The starting design is a 116-residue nanobody (VHH) modelled against a nuclear transport factor 2 family protein from Streptacidiphilus.

Starting design: EVQLVESGGGLVQAGGSLRLFCAASGFSISKLEMAWLRQAPGKRREWVALIDSDGSTNYADSVKDRFTISRDNAKNTVSLQMNSLKPEDTAIYFCARYALYFFNLWGQGTQVTVSS

Target: MNTNTTEISRNVVEAYIEALSSGRIDDAKAMFAEDATWTLGGDLPMSGTWHGRKGIFEDFLGLAFGRLDATTVALNTTNLVAVGDTVVVEWTSDATARDGGHYHQQCAGFFIVRDGLIAAVREYFDTDHARRVLFAA

Structure prediction before any mutation:
Amino acid sequence: MNTNTTEISRNVVEAYIEALSSGRIDDAKAMFAEDATWTLGGDLPMSGTWHGRKGIFEDFLGLAFGRLDATTVALNTTNLVAVGDTVVVEWTSDATARDGGHYHQQCAGFFIVRDGLIAAVREYFDTDHARRVLFAA
Amino acid sequence: EVQLVESGGGLVQAGGSLRLFCAASGFSISKLEMAWLRQAPGKRREWVALIDSDGSTNYADSVKDRFTISRDNAKNTVSLQMNSLKPEDTAIYFCARYALYFFNLWGQGTQVTVSS
Repeated sequence: MNTNTTEISRNVVEAYIEALSSGRIDDAKAMFAEDATWTLGGDLPMSGTWHGRKGIFEDFLGLAFGRLDATTVALNTTNLVAVGDTVVVEWTSDATARDGGHYHQQCAGFFIVRDGLIAAVREYFDTDHARRVLFAA
Repeated sequence: EVQLVESGGGLVQAGGSLRLFCAASGFSISKLEMAWLRQAPGKRREWVALIDSDGSTNYADSVKDRFTISRDNAKNTVSLQMNSLKPEDTAIYFCARYALYFFNLWGQGTQVTVSS
């Protein structure tokens, strides 16, 4: 196991989480490669692969949060494991949906670090919960 | 300690004006987007005004042309000028730090009451 590569990857993802939680959004975006991807697993309307900083932070995240009451959203990192170029992060997302339903999501993301930047994220969560709370007619 | 503290609330007659202030401590607002929100009795908290780090502003339709959000990065403050106040503007007003699509730091709020 290359502990230097692991520590670099861990530091990059931790810096991203720190920038995001501090509201330093431009710094958070800059932790991603310009051609980075974010893939949401499953079969939701927003599932699939989103390309580039704009695709990720404007299009994907806009859709993800657009069905939530932004004043109620709480995100909490619950675990982080780094091995080589891969950092696995677990977090929870708690919010009230715009129609009043309670949204409590448990998420995992595989953050792939290359050249000191996040090159790809593969995200998984309970798509049945998301469909019932956020995408029901 | 990281916090936001609102001030300037009070009782005002309809048609009147009021200026709210928000002081940030423990962090700099200069590169951040900041917001005012409000919560009327029995209603959900709603955003009122947003101001980006470059000074660009956005307003809820219900307050457009009556309210003005501004920032003073040197004093680390955000303010909300409220003109032509209506009884419907009665609420607790909150200052908040906007992080992408949600608010990750809130003040305690300041009460604004508009009487007829």

Residues are numbered sequentially along each chain, not by an antibody scheme. The binder's CDR3 loop lays a hydrophobic stretch, A99 to F103, across a surface that includes target I25, F57, L61, F65, V73 and L75. On either side, binder R97 and N104 hydrogen-bond to the backbone of target S21. L32 in CDR1 touches a neighbouring target loop. From the framework, L37, R45 and W106 gather around target T71, while R44 forms a salt bridge with target D69.

All structures and outcomes here are computed predictions, untested by experiment. Each design is made from the working design, the best so far, and its substitutions are kept only if it ranks better.

## Design 1: R97→K + Y101→S

In CDR3, R97 bonds to the backbone of target S21, while Y101 bonds to the backbone of target F57 and E58 and lies against L61, G62 and F65. With lysine and serine in their places, the design ranks worse. Its position on the target is uncertain. Serine probably cannot cover the ring's surface, though the lysine may also contribute.

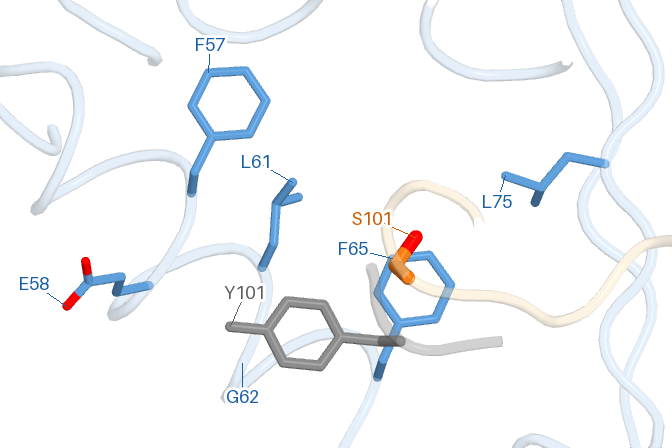
Y101→S overlaid on the earlier pose near target F57, L61 and F65, with the old side chain gray, the new one orange and target residues blue. Throughout, dashed lines are the polar contacts of just the one model drawn; the text follows the consensus of the predictions, so the two can differ.

## Design 2: F102→N

A small polar amide replaces the CDR3 ring that rests on target F65, V73 and L75. The nanobody is predicted to bind worse. No reliable arrangement emerges, but the result suggests that the starting interface depends on this hydrophobic contact.

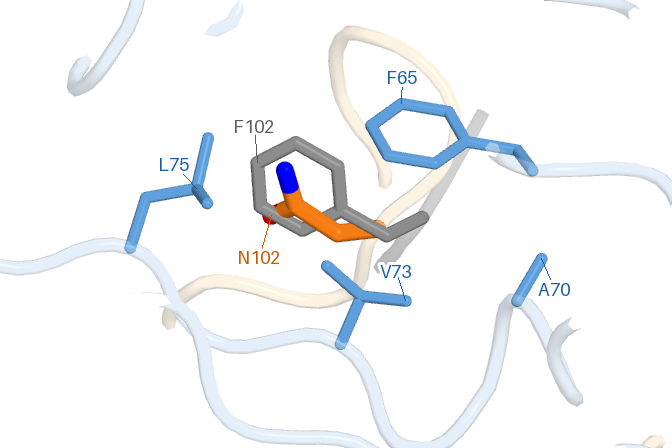
F102→N beside target F65, V73 and L75.

## Design 3: L100→M + Y101→G

Binder L100, which touches target I25, F57 and L61, becomes methionine, and Y101 gives up the ring that meets target L61 and F65. The modelled interface deteriorates, leaving the new contacts unresolved. Glycine both removes packing and loosens the backbone, a plausible cost that cannot be separated from the methionine's effect.

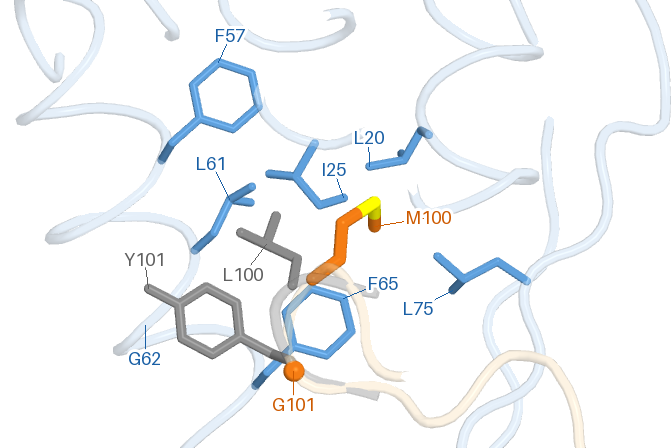
L100→M + Y101→G overlaid on the earlier pose near target I25, F57, L61 and F65.

## Design 4: L100→V

Valine alone replaces the leucine facing target I25, F57 and L61. This design ranks worse and cannot be placed with confidence. Valine is hydrophobic too, but shorter and branched nearer the backbone, so reach and shape probably matter here.

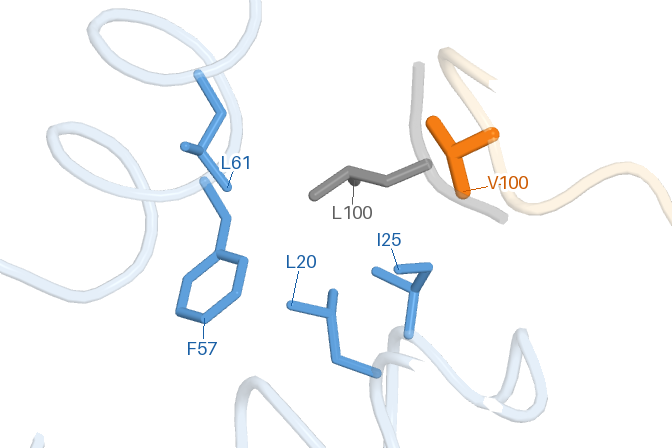
L100→V among target L20, I25, F57 and L61.

## Design 5: R97→K + Y101→F

Lysine replaces the arginine bonded to target S21, and phenylalanine replaces the tyrosine bonded to target F57 and E58. Predicted binding is worse, with no dependable geometry. Keeping a ring at 101 is thus insufficient in this pairing: the missing hydroxyl, the lysine or both could be responsible.

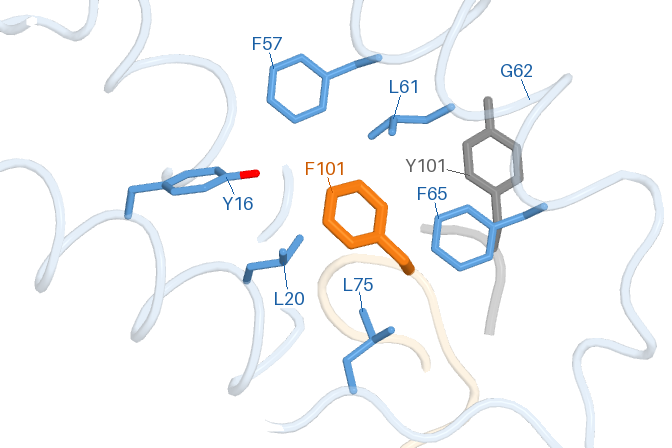
Y101→F overlaid on the earlier pose near target F57, L61 and F65.

## Design 6: R97→Y + L100→V

Binder R97, at the backbone of target S21, becomes tyrosine, while L100, against target I25, F57 and L61, becomes valine. The pair ranks worse, and its contacts are unclear. Valine was unfavorable alone, so this says little about tyrosine at 97. The starting sequence remains the working design.

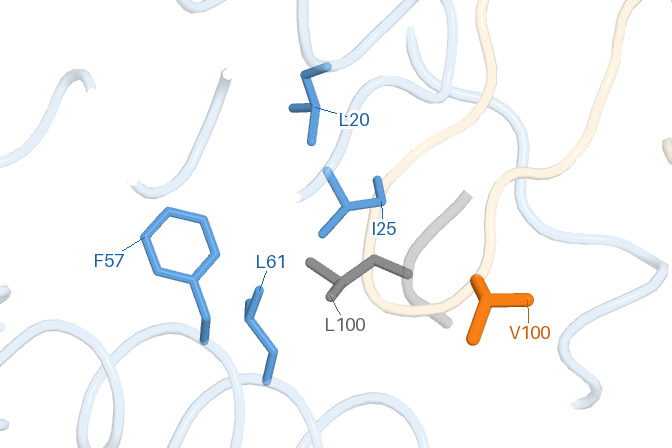
L100→V beside target L20, I25, F57 and L61.

## Design 7: I29→L + L32→N

Both substitutions lie in CDR1, where I29 makes no consistent target contact and L32 leans on target G23 and R24. The modelled interface improves, and both enter the working design.

L29 likewise has no consistent contact, but N32 hydrogen-bonds to the backbone of target S22 and G23. Nearby, binder K31 gains contact with target R24 and a salt bridge to D27, while binder R44 loses a bond to the backbone of target R98. An amide probably suits this loop's polar backbone better than leucine does, although L29 could help by shaping CDR1.

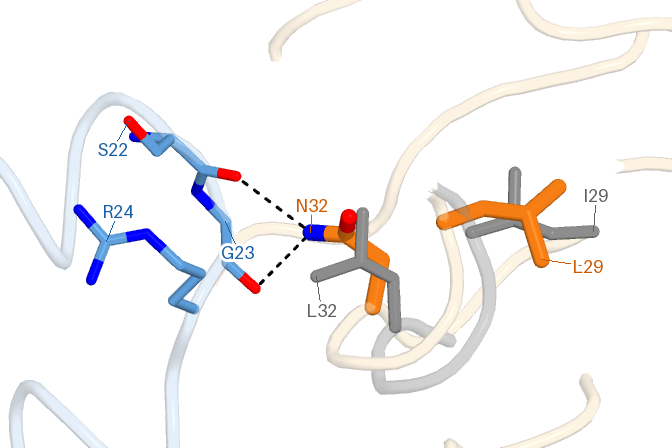
I29→L + L32→N with target S22, G23 and R24.

## Design 8: F102→N

With the altered CDR1 in place, asparagine again replaces the phenylalanine touching target F65, V73 and L75. This time the design is predicted to bind better, and N102 is carried forward.

Of those three contacts, N102 keeps only V73, while binder Y98 now reaches target I25. Perhaps the added CDR1 contacts make the ring dispensable and let CDR3 settle differently. Comparison with design 2 shows that one substitution can have opposite effects in different backgrounds.

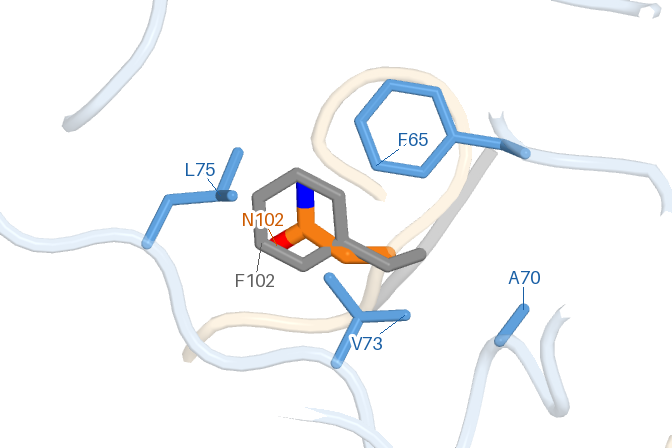
F102→N near target F65, A70, V73 and L75.

## Design 9: E33→Y + Y98→W

E33 in CDR1, which has no regular target partner, becomes tyrosine, and binder Y98, against target I25, becomes tryptophan. The result ranks better and becomes the working design.

Y33 rests on target I25 and D26 and hydrogen-bonds to D26, as binder S53 in CDR2 now does too. W98 spans target I25 and A70. Binder Y101 trades its bond to target F57 and contact with G62 for a bond to Y16 and contact with L20. Removing a negative charge near D26 and adding aromatic surface around I25 may both help, but their shares are unknown.

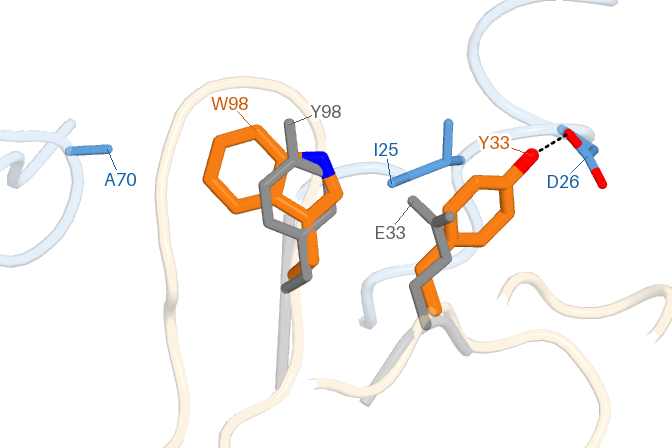
E33→Y + Y98→W around target I25, D26 and A70.

## Design 10: A99→L + F103→L

Two CDR3 residues become leucine: A99, which only grazes target L20, G23 and I25, and F103, which covers target A70 and T71. The modelled interface deteriorates sharply, and no clear placement remains. Leucine may be too bulky at 99, a poor stand-in for the flat ring at 103, or both.

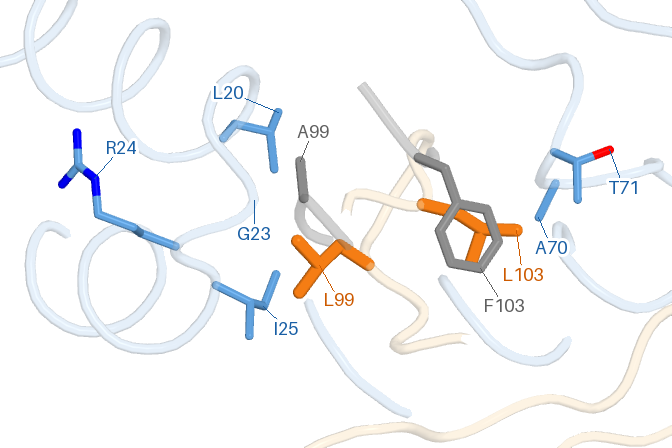
A99→L + F103→L near target L20, G23, I25, A70 and T71.

## Design 11: L100→Y + N102→V

Tyrosine replaces L100, now nestled among target L20, I25, F57 and L61. Valine replaces N102, which now both touches target V73 and bonds to its backbone. The design ranks far worse. Its geometry is uncertain, but tyrosine may crowd the leucine's site, and valine's side chain cannot hydrogen-bond.

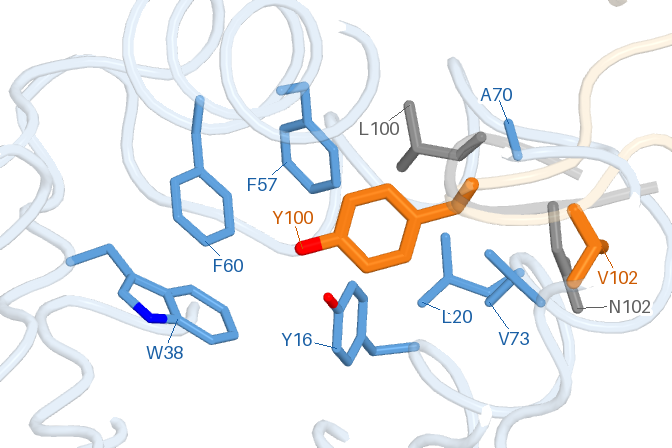
L100→Y + N102→V with target Y16, L20, F57 and V73.

## Design 12: Y33→N

Binder Y33, lying on target I25 and D26 and bonded to the latter, shrinks to asparagine. The nanobody is predicted to bind far worse, and its new contacts cannot be established. Asparagine can hydrogen-bond, so the ring's reach and packing surface are probably what is missed.

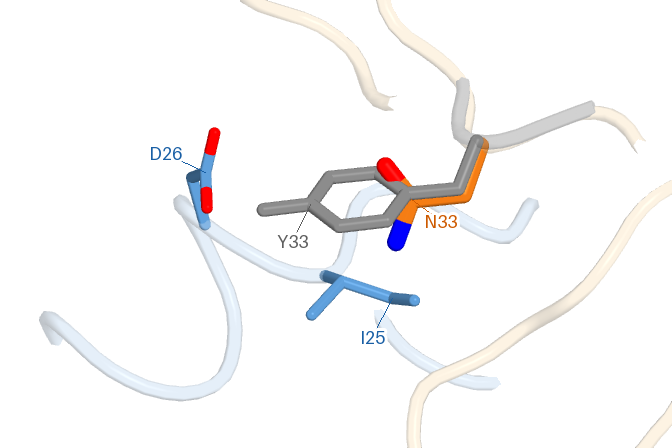
Y33→N overlaid on the earlier pose beside target I25 and D26.

## Design 13: R97→H + W98→F

Histidine replaces R97, which now bonds to the backbone of target S21 and S22 and touches G23. Phenylalanine replaces the tryptophan bridging target I25 and A70. Together they rank far worse, without a trustworthy arrangement. Either smaller side chain might fall short of its partners.

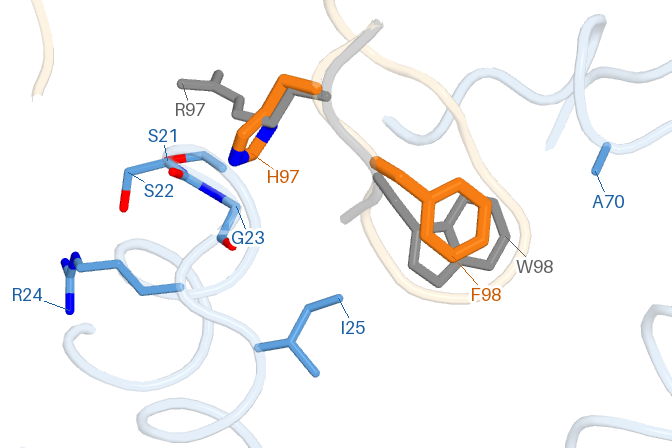
R97→H + W98→F overlaid on the earlier pose near target S21, S22, I25 and A70.

## Design 14: F103→T

Threonine takes the place of the CDR3 ring over target A70 and T71. Predicted binding becomes much worse. The complex is poorly defined, but a small polar side chain is unlikely to cover this helical patch as phenylalanine does.

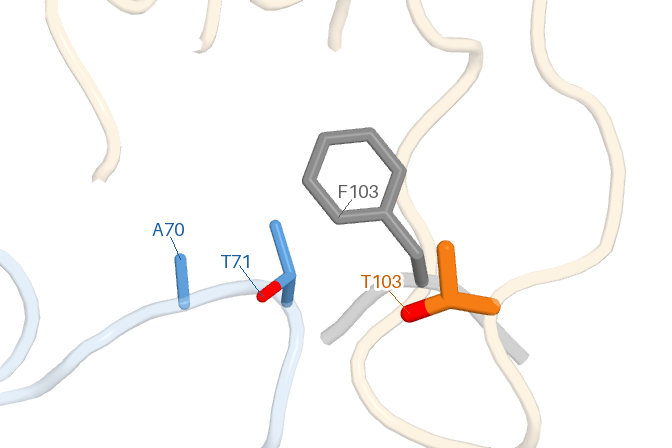
F103→T beside target A70 and T71.

## Design 15: Y33→S + N102→G

Serine replaces the tyrosine at target I25 and D26, and glycine replaces the asparagine at target V73. The modelled interface deteriorates greatly, and the binder's position is left in doubt. Losing the ring may be costly, as in design 12, and glycine may also make CDR3 too flexible.

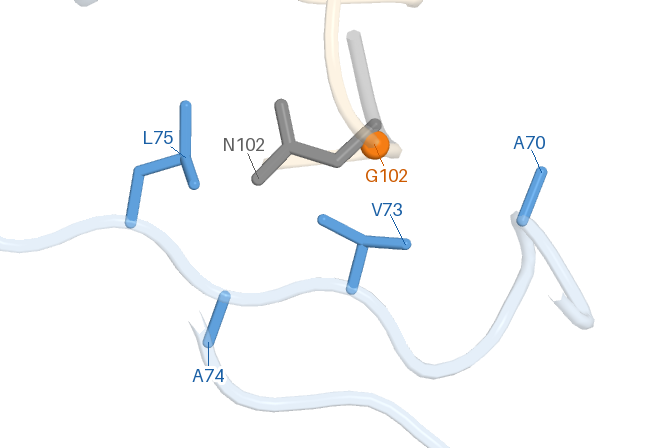
N102→G near target A70, V73, A74 and L75.

## Design 16: N102→V

On its own, valine replaces the asparagine that touches target V73 and bonds to its backbone. The design ranks far worse.

V102 contacts target V73 and L75, but the hydrogen bond is gone. Binder Y101 loses its bond to target Y16 and its contacts with L20 and L75, returning to F57 and G62. Added hydrophobic contact at 102 apparently cannot repay the lost bond and the disturbance to its neighbour.

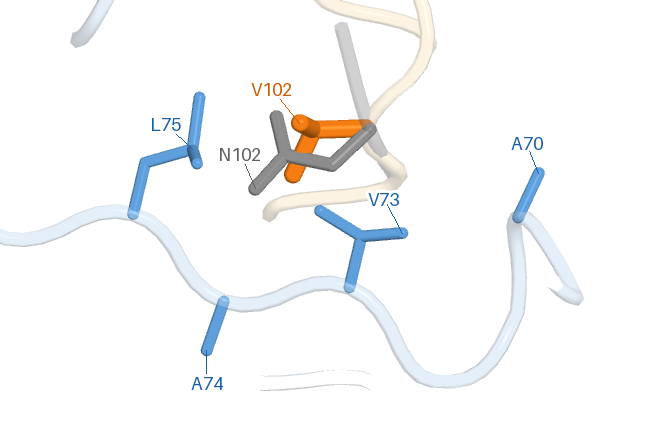
N102→V beside target V73, A74 and L75.

## Design 17: R97→Q

Glutamine replaces the arginine that runs along target S22 and G23 and bonds to the backbone of S21 and S22. The variant is predicted to bind far worse and has no well-defined placement. A shorter, neutral amide probably cannot reproduce arginine's reach and array of hydrogen-bond donors.

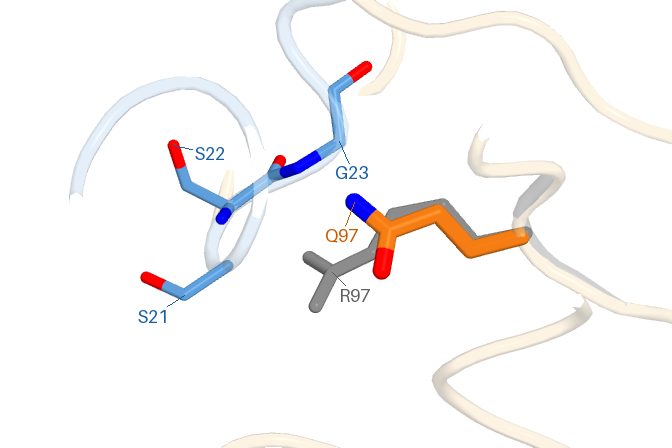
R97→Q overlaid on the earlier pose near target S21, S22 and G23.

## The final design

Design 9 is the best overall and ranks far better than the start. It carries I29→L + L32→N + E33→Y + Y98→W + F102→N.

Final sequence: EVQLVESGGGLVQAGGSLRLFCAASGFSLSKNYMAWLRQAPGKRREWVALIDSDGSTNYADSVKDRFTISRDNAKNTVSLQMNSLKPEDTAIYFCARWALYNFNLWGQGTQVTVSS

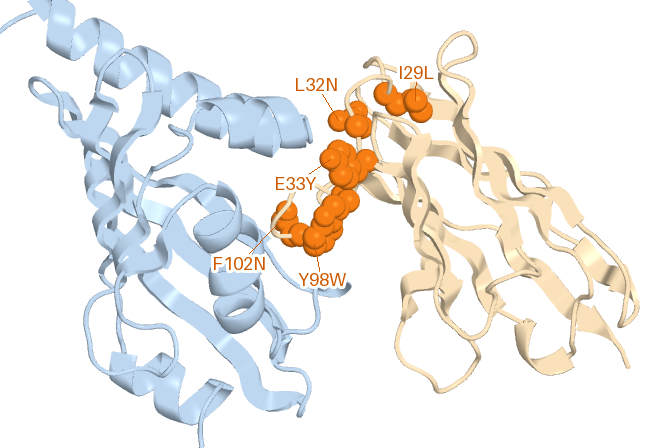
The final complex, with the target pale blue, the binder pale orange and side chains that differ from the start as orange spheres.

The predictions favor a closely fitted hydrophobic centre: leucine at binder position 100 against target L20, I25, F57 and L61, tyrosine at 101 reaching target Y16 and F65, and phenylalanine at 103 over target A70 and T71. Tryptophan at 98 and tyrosine at 33, introduced together, add cover around target I25.

Around this centre they favor hydrogen bonds to the target's backbone from binder N32, R97, N102 and N104, with N102 helping only after CDR1 has changed. The target's acidic residues also find partners: D26 in binder Y33 and S53, D27 in binder K31, and D69 in binder R44.

The predictions argue against small polar replacements for the rings at 33 and 103, glutamine at 97, and valine at 100 or 102. Changes at 99 and 101 also fare poorly, though they appear only alongside other substitutions.